Fitting a minibinder to the murine coronavirus macro domain

An exposed strand edge offers backbone groups that need well-aligned hydrogen-bond partners, while the side chains around it mix hydrophobic surface with charge. A binder has to accommodate both. That is the problem at this site on the macro domain of murine coronavirus replicase polyprotein 1ab, paired here with a 90-residue minibinder. All structures and binding outcomes below are computed predictions, not measurements.

Target sequence: PNVCFVKGDVIKVLRRVGAEVIVNPANGRMAHGAGVAGAIAKAAGKSFIKETADMVKNQGVCQVGECYESTGGNLCKTVLNIVGPDARGHGKQCYSFLERAYQHINKCDDVVTTLISAGIFSVPTDVSLTYLIGVVTKNVILVSNNKDDFDVIEKCQVTSI

Starting binder: MKRVKQEFTLLTAETKAEAERYRKEVEKNAKASAKEKGVDAEIKATVKKNDDGTFKVILTVEHDGNILILGRLEIDDDDGKVTFDLIVKR

Predicted structure:
């Protein structure tokens, strides 16, 4: 994969690199209340919020590991709403959902993303990064504003299988 | 040994002049980073025009294929200065 790391706010970086596709690290209810998901919803605006809420109304709770593509409203052309595993209180077995989650990025080139599930959902940074590098075959702009993430990215071992 | 070519689409600029400035800075910084880390790679940055009239900067890194190259791009908010560093994985 061709992964390029950028330090900063994901919305500012998206605009600076001029990418048209962003990953939203969504929950199954498409409740974009906090973190990266909240920032994306605020920037994308009401049409994005309604579009993703309608997904839940039409088909119910969105499934872990799956991607629900939407427009990006005022933010960008396309949002890949990917539901990552929530590792809080669960064992390491939920991490394997990241394989399927990151595979969805392969639908698009030049995608901007953060590390799926590495925030509140508590998957370790190196675990999420390992899945990204092992699965994604496209160009990815990976954004983080956490200095510890940079050290992990610099030192993380990559196993090509 | 088979050569591997990695391409990184890094930035979009509004004008060709701005994209050319980014291209030069990225190429210079990537070559310096490769030298510092002992990576034998052929490095080239190019500018391509997008359909909407903006310009994208692409970095190509060609190497022996026994490593994986990741990029680190930094854009200074104040002066717009751009750097690109290689991260070498085995």
């Amino acid at each position: 994969p061709n992964v390029c790391f950028v330090k900063g706010d994901v919305i500012k970086v998206l605009r600076r690199v001029g990418a048209e596709v962003i990953v939203n690290p969504a929950n199954g209810r498409m409740a974009h209340g906090a973190g990266v998901a909240g920032a994306i919803a605020k920037a994308a605006g009401k049409s994005f919020i309604k579009e993703t809420a309608d997904m839940v109304k039409n088909q119910g709770v969105c499934q872990v590991g799956e991607c629900y593509e939407s427009t990006g409203g005022n933010l960008c052309k396309t949002v890949l709403n990917i539901v990552g595993p929530d590792a809080r209180g669960h064992g390491k077995q939920c991490y394997s959902f990241l394989e399927r989650a990151y595979q969805h990025i392969n639908k698009c080139d030049d995608v901007v993303t953060t590390l799926i599930s590495a925030g509140i959902f508590s998957v370790p940074t190196d675990v999420s990064l390992t899945y990204l590098i092992g699965v994604v075959t496209k160009n990815v702009i990976l954004v983080s504003n956490n200095k510890d993430d940079f050290d992990v990215i610099e030192k993380c071992q990559v196993t090509s299988i | 040994m088979k050569r591997v070519k990695q391409e990184f689409t890094l930035l979009t600029a509004e004008t060709k002049a701005e994209a050319e400035r980014y291209r030069k800075e990225v190429e210079k910084n990537a070559k310096a980073s490769a030298k510092e880390k002992g990576v034998d790679a052929e490095i080239k940055a190019t500018v391509k025009k997008n359909d909407d009239g903006t310009f994208k900067v692409i970095l190509t890194v060609e190497h022996d294929g026994n490593i994986l190259i990741l990029g680190r791009l930094e854009i200074d908010d104040d002066d717009g200065k751009v750097t690109f560093d290689l991260i070498v994985k085995r």

At the start, G71 and L73 on binder strand 4 pair with the target backbone at V3 and F5. Binder strand 1 reaches from target N2 to V17, passing target D110. Each mutant is made from and compared with the reference, the best design so far.

The first mutant is T9H, on strand 1, where the threonine rests against target D110 and hydrogen-bonds to it. The T9H form is predicted to grip the target more tightly, and becomes the reference. Histidine keeps those contacts, adds packing against target N139, and bonds to N139 through its backbone. The larger polar ring probably spans this patch better.

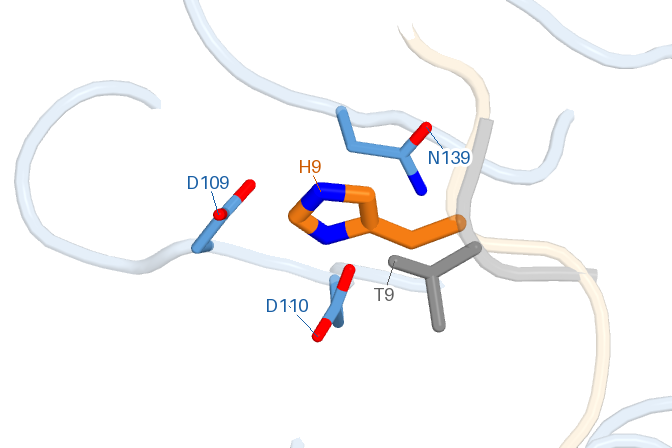
T9H near target D109, D110 and N139, with the old side chain gray, the new one orange and target residues blue. The close-ups each come from a single predicted structure, whose polar contacts are dashed; the text counts only contacts that most of the models share.

L11V and G71Q come together. Binder L11 only grazes target R16 and V17, while G71 pairs with the backbone of target V3 and F5. This variant is modelled as a far worse binder than the reference and is dropped. V11 has no lasting contact. Q71 touches target F5 and bonds to target E154, but its backbone pairing is gone and the binder shifts. I suspect a side chain at 71 crowds the paired strands, though neither mutation is tested alone.

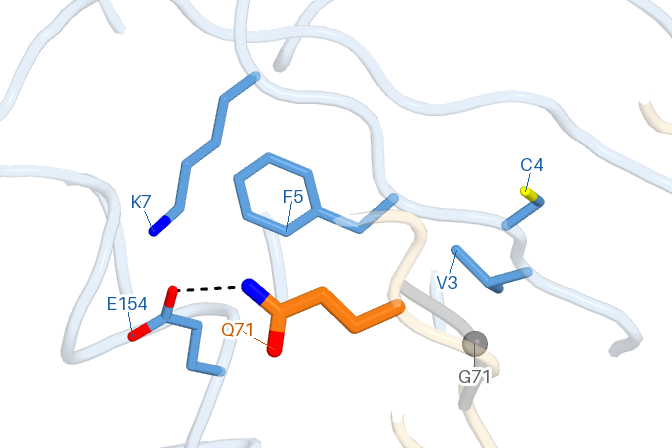
G71Q with target V3, C4, F5, K7 and E154.

F8W enlarges a strand 1 ring that lies against target N2 and V3. Computed affinity following F8W turns out higher, so it is carried forward. Tryptophan extends the packing to target C4 and hydrogen-bonds to the V3 backbone. The indole likely helps by offering both more surface and an NH donor that phenylalanine lacks.

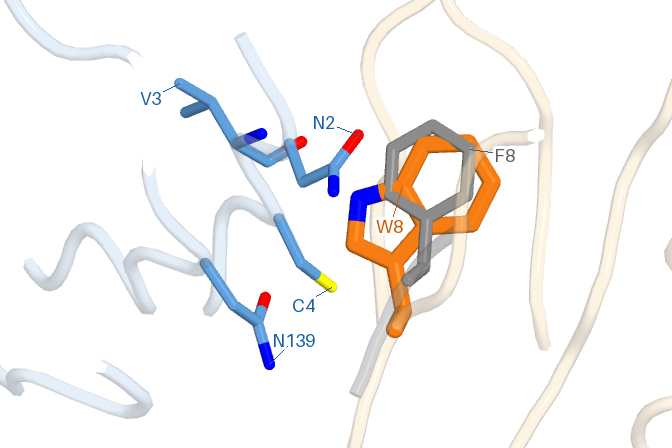
F8W with target N2, V3, C4 and N139.

E7L replaces a glutamate whose backbone bonds to target N2. The thing to know about E7L is that it greatly weakens the predicted interaction, so the reference stands. Leucine keeps the backbone bond, and elsewhere binder R72 stops packing against target E154 while other contacts come and go. None of this clearly explains so large a loss.

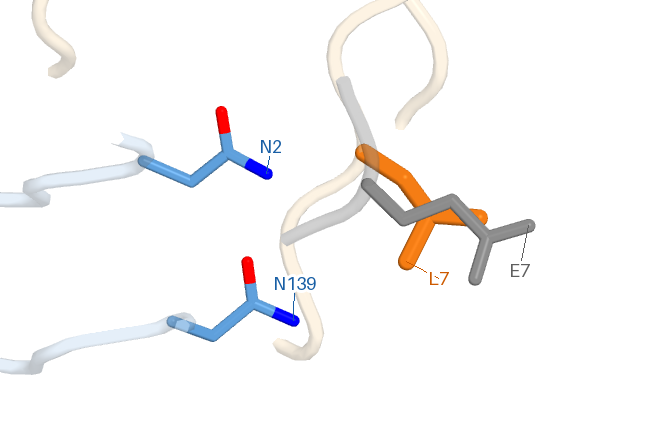
E7L with target N2 and N139.

E7T puts a small, branched polar residue at that same position beside target N2. My read on E7T, from the prediction, is a loss in affinity, and glutamate stays. Threonine only brushes target N2 and N139 and loses the backbone bond. That cannot be the whole story at this position, since leucine keeps the bond and fares worse still.

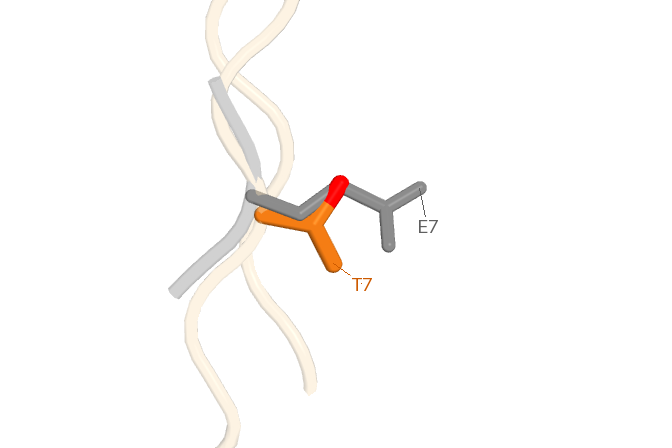
E7T, with no target residue close enough to be drawn.

H9D changes the histidine that touches and hydrogen-bonds to target D110. Predicted affinity for the H9D variant goes down sharply, and histidine is retained. The new carboxylate sits close to that of D110, so repulsion probably takes the place of a favorable polar contact.

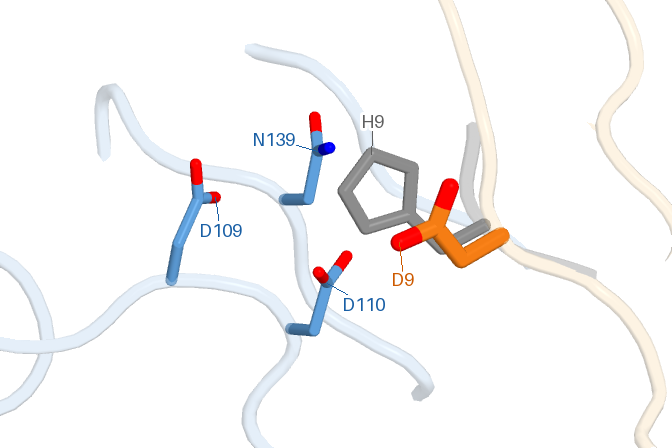
H9D with target D109, D110 and N139.

On strand 5, I87V trims a methyl group from a residue lying against target E154. The I87V form is expected to grip the target less tightly and is set aside. Valine still touches E154 and also meets target F5, but binder R72 loses its packing on E154 and binder L68 loses target I133. Isoleucine may support the surrounding packing better, though its own contacts do not show why.

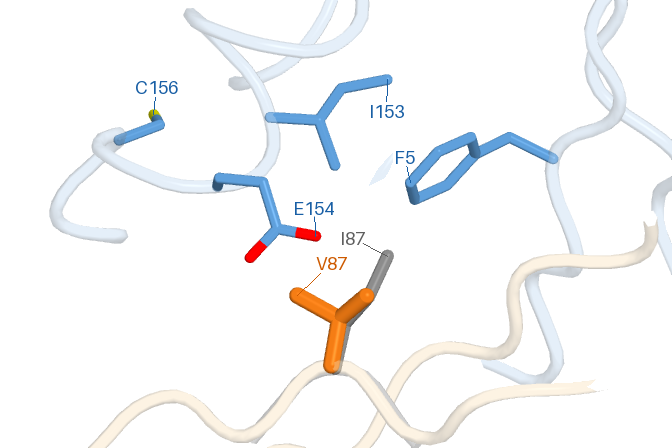
I87V with target F5, I153, E154 and C156.

Back on strand 1, T12N replaces a threonine that hydrogen-bonds to the backbone of target V17. The T12N variant is predicted to be a better binder than the reference and takes its place. Asparagine bonds to the backbone of both target V17 and G18, and its own main chain pairs with V17. Its longer amide seems to reach the loop just past the target helix more easily than a hydroxyl can.

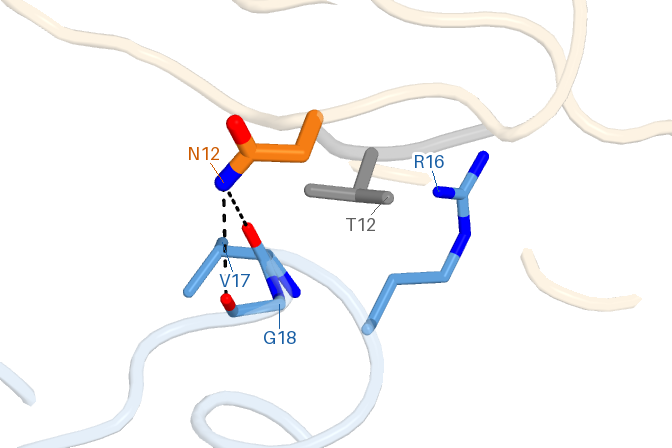
T12N with target R16, V17 and G18.

Q6F swaps a strand 1 glutamine, bonded to the backbone of target P1, for an aromatic ring. Modelled affinity following Q6F turns out much lower, and the mutation is discarded. Phenylalanine lies against target N2, but its ring cannot replace the hydrogen bond. Farther along, binder H9 loses packing on target N139, and binder N12 loses main-chain pairing with target V17, suggesting that the whole strand sits less well.

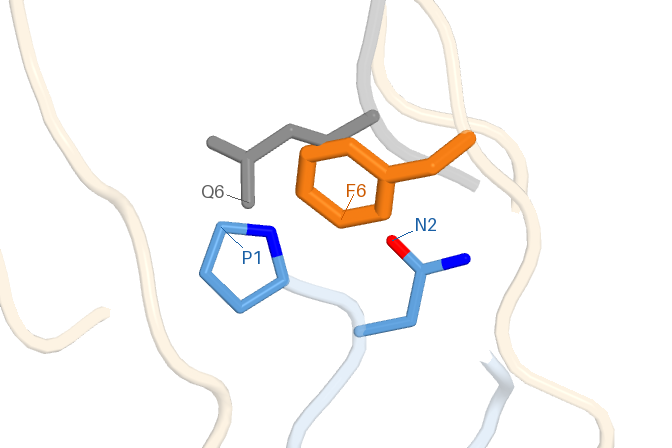
Q6F with target P1 and N2.

Q6N shortens that same glutamine at target P1, and comes with K81R, at a strand 5 position with no persistent target contact. The thing to know about this pair is that it strengthens the predicted interaction, and both mutations enter the reference. Binder N6 keeps the bond to P1 and adds one to target N2, while R81 remains unengaged. The shorter amide is the likelier contributor, but the two effects are not separated.

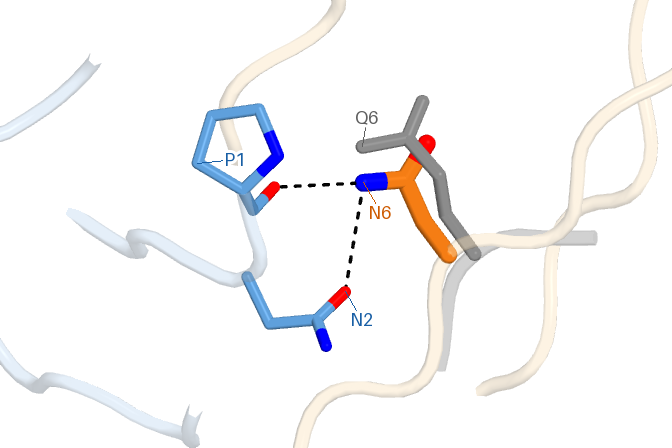
Q6N with target P1 and N2.

L11I moves the branch point of a strand 1 leucine that now rests on target V17. My read on L11I is probably no real difference in predicted affinity, so leucine stays. Isoleucine touches target R16 as well as V17, but apparently either isomer covers this spot adequately.

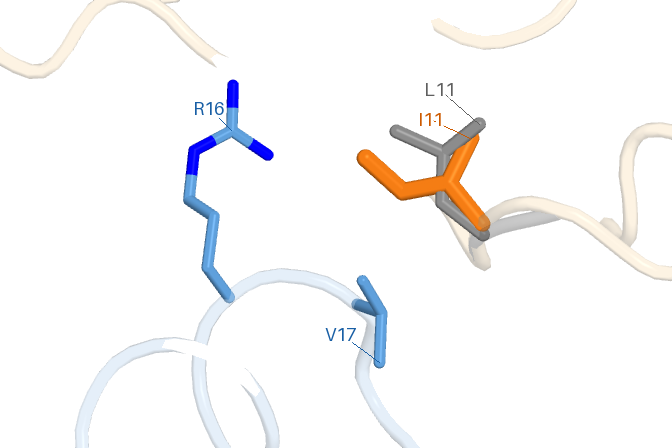
L11I with target R16 and V17.

H9Q and L70H alter separate patches. Binder H9 engages target D110 and N139, while L70, on strand 4, lies against target I133 and C156. Predicted affinity for this variant goes down steeply, and neither mutation is kept. Q9 stays on D110, bonding through its backbone, but loses N139. H70 instead contacts target V3 and F5, bonding to the V3 backbone, while binder W8 loses its own bond there. Competition for that backbone, lost hydrophobic packing or the change at 9 could each be responsible.

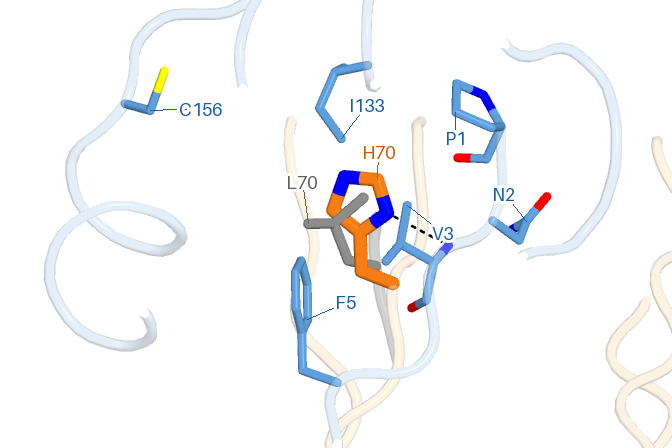
L70H with target P1, N2, V3, F5, I133 and C156.

L68A cuts back a strand 4 leucine nestled against target P1, I133 and C156. The L68A form is predicted to grip the target far less tightly, leaving the reference unchanged. Alanine touches only target V158, and binder L70 also loses C156. A methyl group is probably too small to fill this hydrophobic patch.

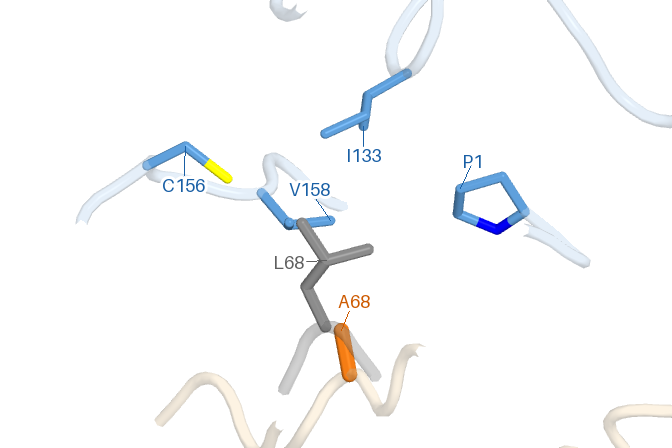
L68A with target P1, I133, C156 and V158.

K56A and I87T change a strand 3 lysine, salt-bridged to target D110, and the isoleucine against target E154. Computed affinity following the pair turns out far lower, and both are dropped. A56 makes no stable contact, T87 hardly reaches E154, and binder H9 loses its hold on D110. The lysine may help organize that acidic patch, but I87V alone is already unfavorable, so both mutations could contribute.

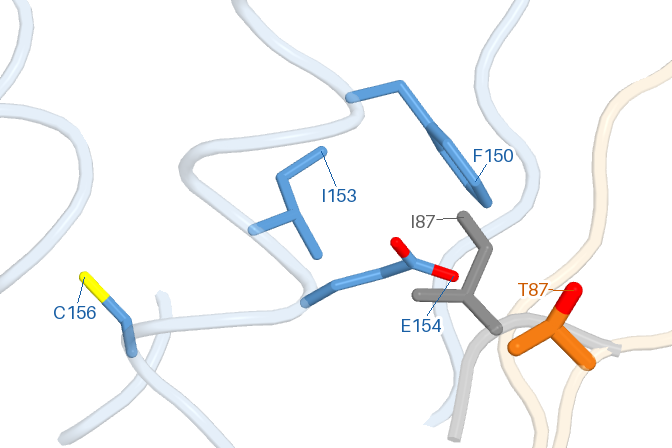
I87T with target F150, I153, E154 and C156.

L73K introduces a charge on strand 4, where leucine pairs with the backbone of target F5 and leans on target V6. The L73K variant is modelled as a far worse binder than the reference and is not kept. No reliable binding arrangement emerges, so its contacts cannot be read. One plausible cause is the cost of burying a charge beside the paired strands.

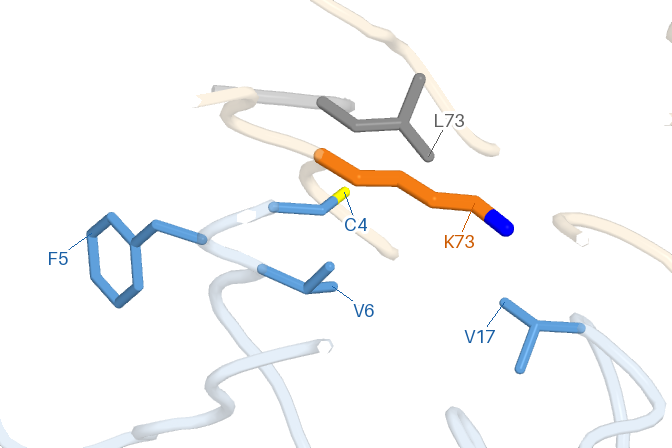
L73K with target C4, F5, V6 and V17.

The best design overall carries Q6N, F8W, T9H, T12N and K81R. It is predicted to bind far better than the start, with a confidently modelled interface.

Final binder: MKRVKNEWHLLNAETKAEAERYRKEVEKNAKASAKEKGVDAEIKATVKKNDDGTFKVILTVEHDGNILILGRLEIDDDDGRVTFDLIVKR

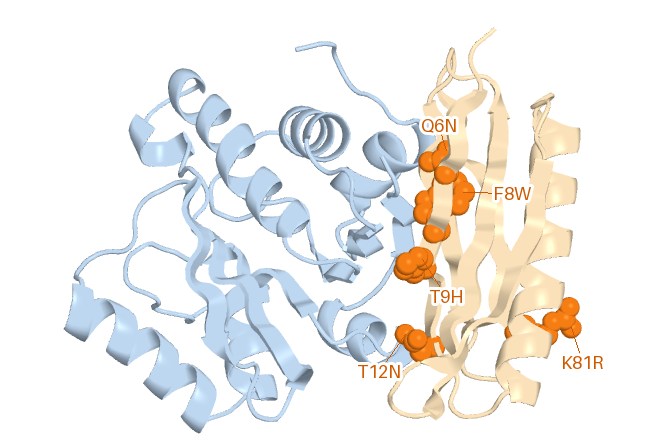
The whole final complex, with the target pale blue, the binder pale orange and side chains that differ from the start as orange spheres.

For this target, the predictions favor a binder that pairs with the strand edge through G71 and L73, with substantial hydrophobic side chains at 68, 73, 87 and possibly 70. Along binder strand 1, they favor side chains that both fit and hydrogen-bond: an amide at 6 for the target's N-terminus, tryptophan at 8 over target V3 and C4, histidine at 9 against target D110 and N139, and asparagine at 12 for the backbone of target V17 and G18. Position 11 accepts leucine or isoleucine, and glutamate is preferred at 7 for unclear reasons. Binder K56, R72 and D77 supply complementary charges to target D110, E154 and R16, respectively. The predictions argue against an acid facing target D110, phenylalanine at binder position 6, lysine at 73, smaller side chains at 68 or 87 and, less certainly, added bulk at 71.